Side-chain substitutions in a minibinder against a ribonuclease regulator domain

The target is the Regulator of ribonuclease activity B domain-containing protein from Pseudomonadota.

Target sequence: MIKNFPNDDDGDVLKGLQEKGVDLNQPRKIEYYCYAENESVAFKIAAKIEDLGYQCDVFHDENASSIDKVYSVYCAQIMVPAYDDIIRTQSELNSALSNFNTKCDGWGTLVE

Starting binder sequence: QTVVTVTSDYQALVRDDKGNSYVIRPVAPGDEVTIIEENSTVWVLIRRPDGTVELRARRARKRR

This is the structural model for those sequences.
Amino acid sequence: MIKNFPNDDDGDVLKGLQEKGVDLNQPRKIEYYCYAENESVAFKIAAKIEDLGYQCDVFHDENASSIDKVYSVYCAQIMVPAYDDIIRTQSELNSALSNFNTKCDGWGTLVE
Amino acid sequence: QTVVTVTSDYQALVRDDKGNSYVIRPVAPGDEVTIIEENSTVWVLIRRPDGTVELRARRARKRR
Repeated sequence: MIKNFPNDDDGDVLKGLQEKGVDLNQPRKIEYYCYAENESVAFKIAAKIEDLGYQCDVFHDENASSIDKVYSVYCAQIMVPAYDDIIRTQSELNSALSNFNTKCDGWGTLVE
Repeated sequence: QTVVTVTSDYQALVRDDKGNSYVIRPVAPGDEVTIIEENSTVWVLIRRPDGTVELRARRARKRR
């Protein structure tokens, strides 16, 4: 079934996934990305987001002097990637991140 | 389109045409990582030394 999506950044990604043949009605691992300036903040973020039920990993982004924040926090869950749920998830993550001077800066998934 | 060969550290730092940086992981030494921007999607193609290929999608970053 071909779905229509809003004309925004998140809708465009979903449209592209559909065009590549991804079944958007099936659960899949969706990763959400945020960034931290130091290790302590990164692990506090990870702990908070894990309490919401995500699997989080913290990485030091080596050779990342051109990136403002040098730690990545990947927060993943298995979900059906419906547009409204992608938007809701980002809003929930941003609320949880509000005290850390950071926000969700994108999401992604394995295609094939 | 930007292509980076992974040498060590199990990550690849790649820039798009707008100057946004992405750290792509997991990857391994010898992998070739290509990003292709299309609309609001960054397609990440990873070609392994054994010839296998993985494709990922990421929402493009707006600005650093």

Every structure described here is computed, and every gain, loss or lack of change is likewise a prediction rather than a measurement.

(1) The first round introduces R15K, L55S and R64Q, and the variant ranks lower than the starting design. Binder positions 15 and 64 make no lasting contact in either form. Leu55 lies on a binder strand that pairs with the target's backbone, and it rests against target Val111. Serine keeps the pairing and adds a hydrogen bond to the backbone of target Glu112, but gives up the nonpolar contact, a plausible source of the loss.

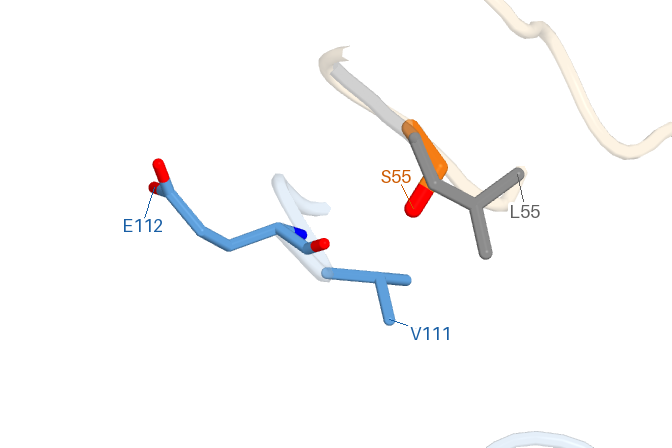
L55S beside target Val111 and Glu112, with the old side chain in gray, the new one in orange and target residues in blue. Throughout, dashed lines are the polar contacts of just the one model drawn; a bond that most other predictions lack is treated as absent in the text.

(2) With L13S, R25E and R56K, the starting design is predicted to bind much more weakly. Binder residue 13 moves from target Asn63 to a hydrogen bond with Asp61, while Lys56 stays against target Leu110. The binder's new Glu25 still meets target Phe59 and Tyr74, but brings negative charge to an acidic surface, which may be costly. Binder Lys62 also loses its salt bridge to target Asp9.

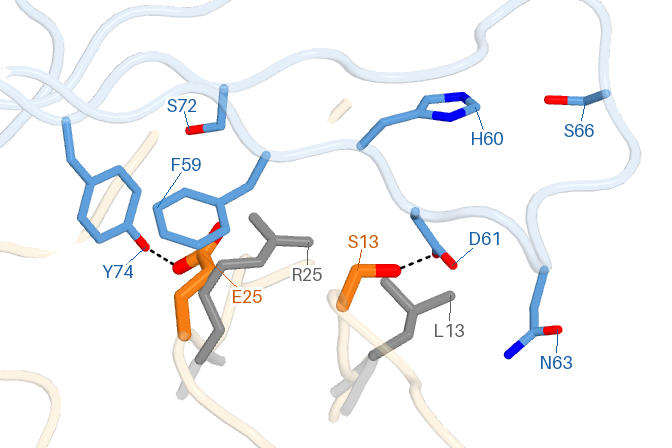
R25E and L13S, with target Phe59, Asp61, Asn63 and Tyr74.

(3) The combination D9R, Q11N and R61W also ranks far below the start. Binder positions 9 and 11 are marginal to the interface, whereas Arg61 lies against target Tyr35 and forms a salt bridge with Asp105. Tryptophan preserves the contact with the tyrosine but cannot pair with the acid. The broken bridge is the most evident explanation, though it is not tested alone.

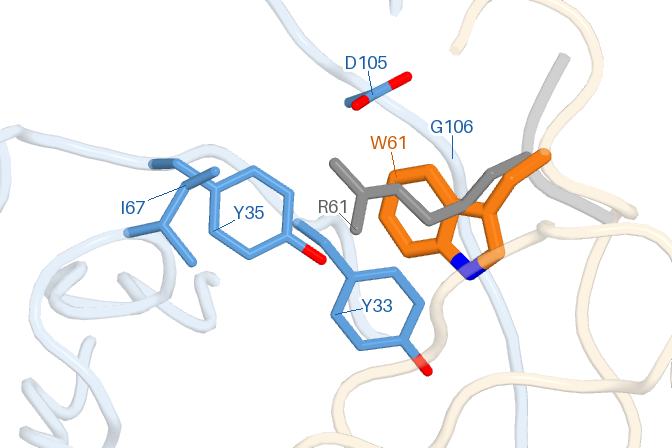
R61W, with target Tyr33, Tyr35 and Asp105.

(4) R25P, L55E and R59K make binding less likely, by the model. Binder Pro25 remains against target Phe59 and Tyr74, and Glu55 gains a salt bridge to target Lys20 while losing backbone pairing with Glu112. Binder Lys59 retains arginine's bonds to target Asp10, Gln90 and Trp107, though it no longer reaches Val13. The contacts do not clearly account for the decline; proline's missing charge or rigid backbone may contribute.

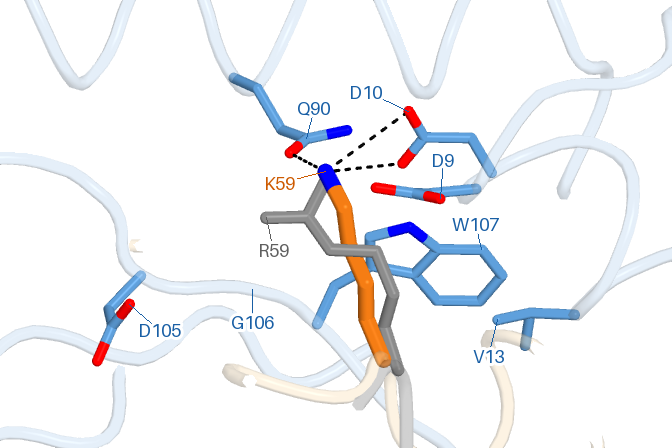
R59K, with target Asp10, Val13, Gln90 and Trp107.

(5) A large drop in rank follows A12P, R25V and R58K. Binder Pro12 finds new contacts with target Phe59, His60 and Asp61, but Val25 keeps only Tyr74 of its two aromatic partners. Binder Arg58 had leaned on target Tyr33 and hydrogen-bonded to Tyr35, and lysine only grazes this region. Arginine's flat guanidinium group may suit these rings better, although proline could also strain the binder's strand.

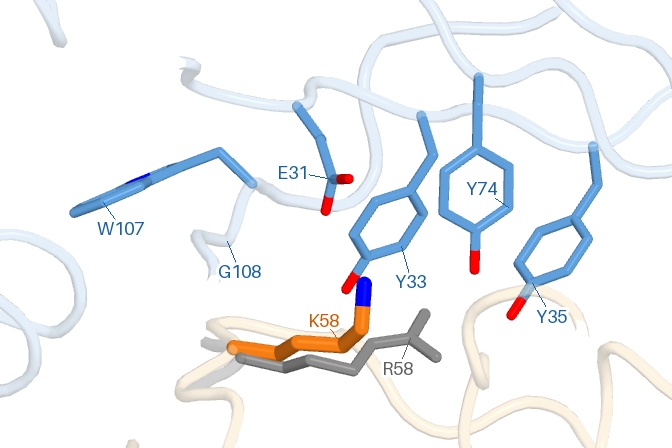
R58K, with target Tyr33, Tyr35, Tyr74 and Trp107.

(6) Carrying Q11Y, R56Q and R59K, the binder is predicted to bind more tightly than the start and becomes the current lead. Binder Tyr11 settles against target Phe59, giving an aromatic contact where glutamine only skirted the surface. Gln56 remains against target Leu110, and Lys59 keeps its bonds to target Asp10, Gln90 and Trp107. Elsewhere, binder Arg15 forms a salt bridge with target Asp61, and the backbone of binder Ser21 bonds to target Tyr35. Since R59K also appears in round 4, it does not ensure a gain, and the credit remains shared.

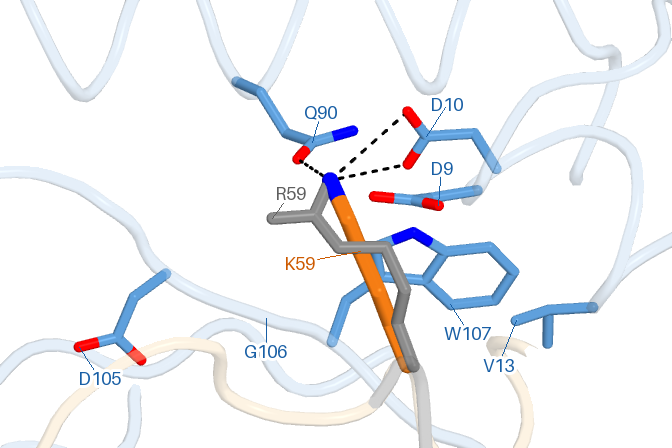
R59K, with target Asp10, Gln90, Gly106 and Trp107.

(7) Applied to the current lead, L13A, R58A and R64W rank far lower. The two alanines largely withdraw from target Asp61 and Tyr33, respectively, while binder Trp64 reaches target Tyr35. The contacts newly made by binder Tyr11, Arg15 and Ser21 in round 6 all disappear. Shortening two interface side chains probably removes support that the added tryptophan cannot replace.

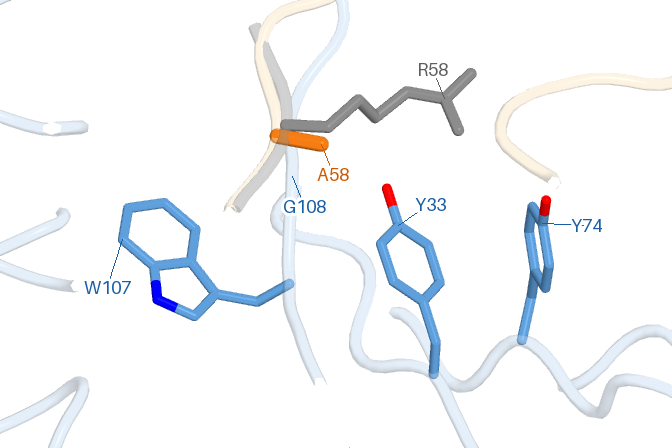
R58A, with target Tyr33, Tyr74, Trp107 and Gly108.

(8) The variant bearing Y22M, V53K and L55R is much less likely to bind, by the model. It cannot be placed reliably on the target, so any explanation rests on the current lead. There, binder Tyr22 and Val53 are peripheral, but Leu55 lies against target Lys20 and Val111. Arginine would put a positive charge next to that lysine, and repulsion is a reasonable suspicion.

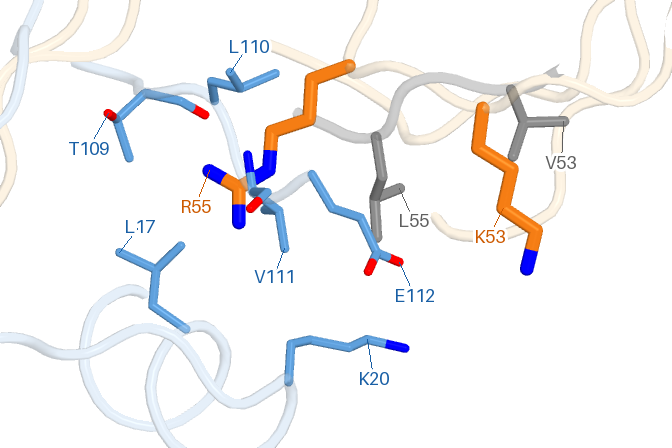
L55R and V53K, laid onto the earlier design's pose, with target Lys20, Val111 and Glu112.

(9) Y11S, E54D and K59N greatly weaken predicted binding. Binder Ser11 still touches target Phe59, though without a ring, and the shorter Asp54 falls away from target Leu110. Binder Asn59 keeps the backbone pairing with target Trp107 but loses both the salt bridge to Asp10 and the hydrogen bond to Gln90. This suggests that the site prefers a long, positively charged side chain.

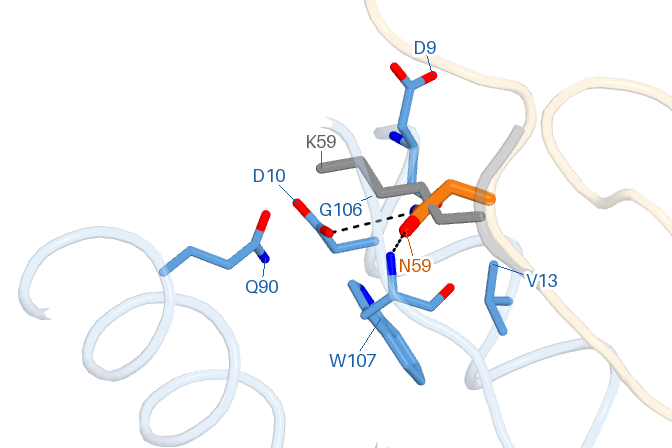
K59N, with target Asp9, Asp10, Gln90 and Trp107.

(10) Substituting R15S, L55D and A57L gives a design that ranks below the current lead. Binder Ser15 forfeits the salt bridge to target Asp61, while Asp55 gains one to target Lys20. Binder Leu57 keeps alanine's contact with target Leu17 and its backbone pairing with Thr109, and extends to Gly16 in the target's helix. Either the lost bridge or crowding of that helix could outweigh the additions.

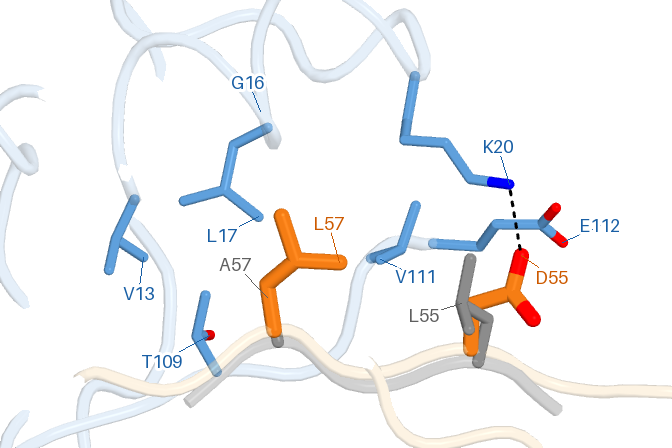
A57L and L55D, with target Gly16, Leu17, Lys20 and Thr109.

(11) K18R, R25K and L55E raise the rank, and this variant takes over as the current lead. Binder position 18 stays clear of the target. The binder's Arg25 had by now formed salt bridges to target Glu31 and Asp57; lysine keeps the first, along with the Phe59 contact, and remains near the like charge of target Lys29. Binder Glu55 adds a salt bridge to target Lys20 while still lying against Val111. That pairing plausibly helps, although the same substitution accompanies a decline in round 4. Binder Lys59 also gains a backbone hydrogen bond to target Tyr33, as Arg58 loses its contact with that ring.

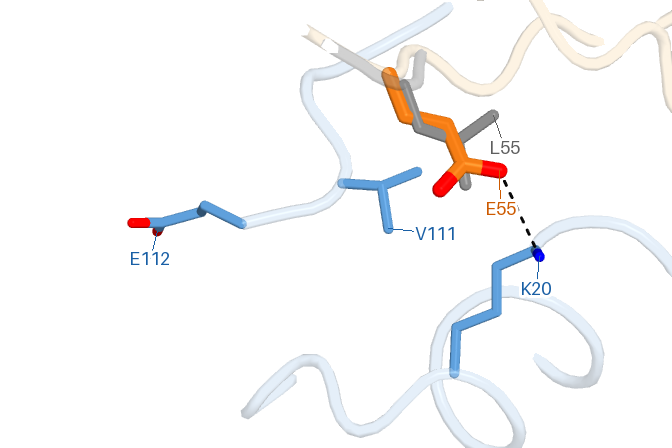
L55E, with target Lys20, Val111 and Glu112.

(12) With R15K, E55V and R64K, predicted binding is essentially unchanged, and the current lead is retained. Binder Lys15 preserves the salt bridge to target Asp61, and position 64 contributes little. Binder Val55 surrenders the bridge to target Lys20, but lies against Val111 and Glu112 and pairs with both backbones. The bridge therefore seems dispensable, perhaps because valine favors strands and offers compensating contact.

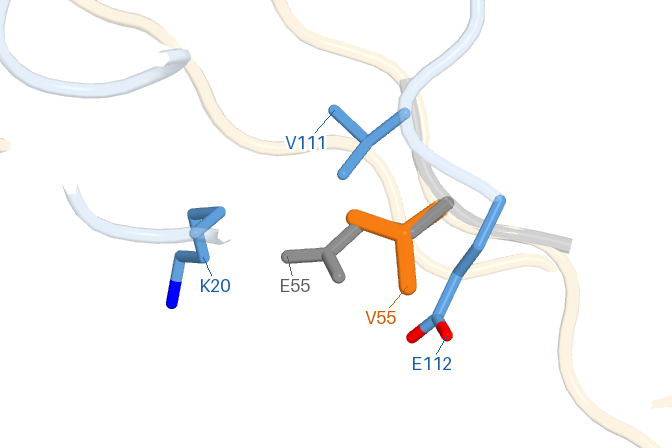
E55V, with target Lys20, Val111 and Glu112.

(13) Q56Y, A57Y and R64H leave the binder ranked much lower. Binder Tyr56 covers target Thr109 and Leu110, and His64 stays peripheral. Binder Tyr57 spreads along the target's helix from Val13 to Lys20, but binder Trp43 loses target Gly16 and Val111, and binder Glu54 loses target Leu110. The large ring at position 57 appears to displace existing contacts in making its own.

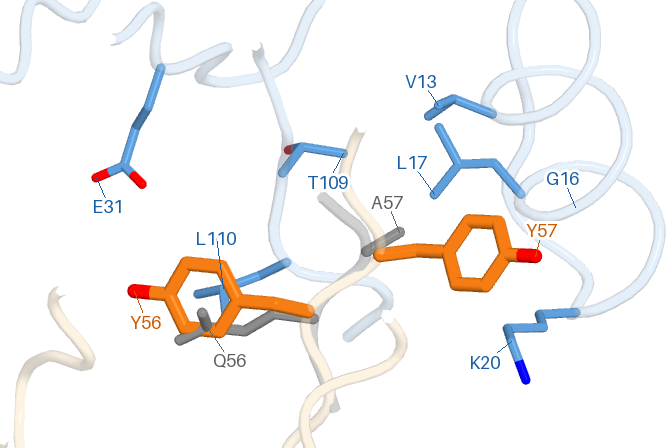
A57Y and Q56Y, with target Val13, Gly16, Leu17, Lys20 and Leu110.

(14) A binder with V23T, E55M and R64E is predicted to bind more weakly than the current lead. Binder Thr23 keeps valine's contacts with target Phe59 and Tyr74 and adds a hydrogen bond to Ser72. Met55 stays against target Lys20 and Val111 without the salt bridge, and Glu64 makes no lasting contact. Binder Ser21 loses its bond to target Tyr35. Round 12 tolerates the missing bridge, so a polar group beside the aromatic rings may matter, but the cause is unresolved.

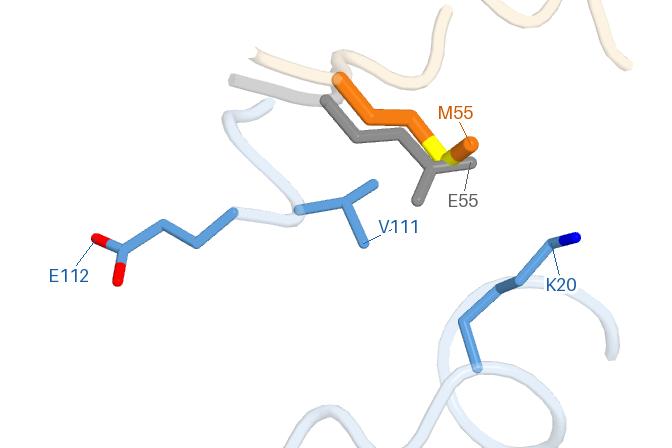
E55M, with target Lys20, Val111 and Glu112.

(15) Y22R, V23T and A57I make binding far less likely, by the model. The binder shifts on the target: its Arg22 reaches target Phe43 and Cys56, while Thr23 loses Tyr74 and only brushes Phe59. Binder Ile57 presses against the target's helix and Val111, and binder Leu13 and Arg15 both release target Asp61. As in rounds 10 and 13, enlarging position 57 accompanies a decline, consistent with limited room there.

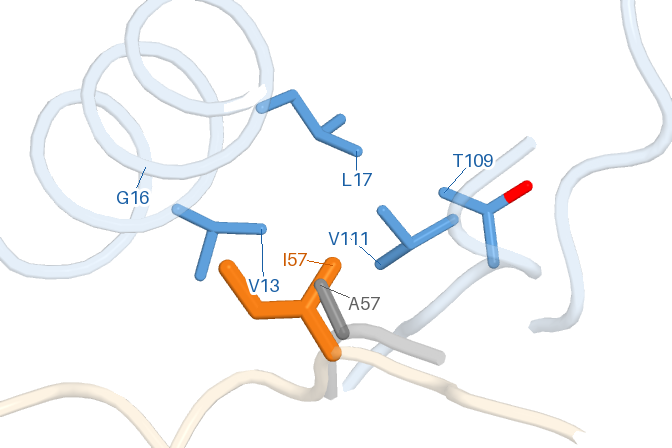
A57I, with target Val13, Gly16, Leu17 and Val111.

(16) E54D, E55K and Q56E send the rank sharply down. No dependable binding arrangement emerges. In the current lead, binder Glu54 and Gln56 flank target Leu110, and Glu55 pairs with target Lys20. Lysine at position 55 would turn that attraction into repulsion, echoing round 8, though changes to both strand neighbors prevent a firm attribution.

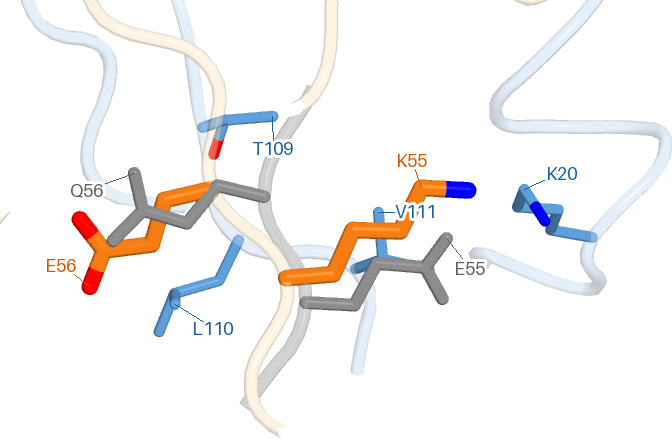
E55K and Q56E, laid onto the earlier design's pose, with target Lys20, Leu110 and Val111.

The best design overall is that of round 11. It carries Q11Y, K18R, R25K, L55E, R56Q and R59K, ranks higher than the start and has a confidently predicted interface.

Final binder sequence: QTVVTVTSDYYALVRDDRGNSYVIKPVAPGDEVTIIEENSTVWVLIRRPDGTVEEQARKARKRR

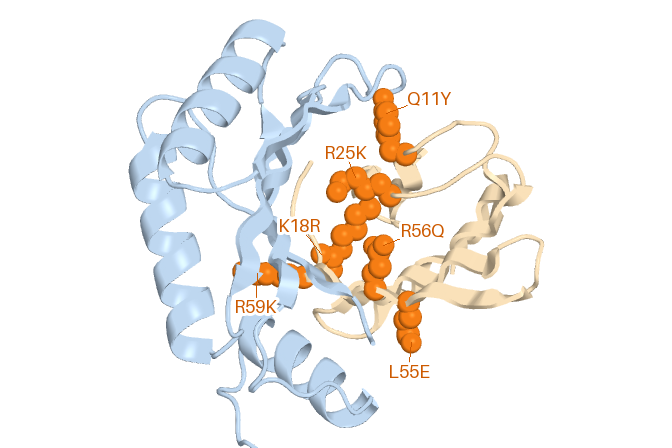
The whole final complex, with the target in pale blue, the binder in pale orange and the side chains that differ from the start as orange spheres.

Because substitutions always come in groups, the target's preferences are inferred from patterns. The predictions favor a binder strand that pairs, through positions 55, 57 and 59, with the backbone of target Val111, Thr109 and Trp107. Position 57 is best kept as alanine against the target's helix, leaving room for binder Trp43. Position 55 suits glutamate facing target Lys20, or valine against Val111. Position 59 favors lysine or arginine, which reach target Asp10 and Gln90, while Glu54 and Gln56 cover target Leu110.

Around this strand, the predictions favor positive side chains at binder positions 15, 25, 61 and 62, opposite target Asp61, Glu31, Asp105 and Asp9, respectively. They also favor covering the target's aromatic patch, with binder Tyr11 on Phe59 and binder Val23 on Phe59 and Tyr74. Binder Ser40, which hydrogen-bonds to target Asp9 and Asp12, is never varied, nor are Trp43 and Lys62, so their importance rests on contacts alone.

The changes to avoid, as the predictions stand, are bulk at binder position 57, positive charge at 55, loss of positive charge at 25, 59 or 61, threonine at 23, shortening of Leu13 or Glu54, and replacement of Arg58, even though that arginine has no firm contact in the final complex.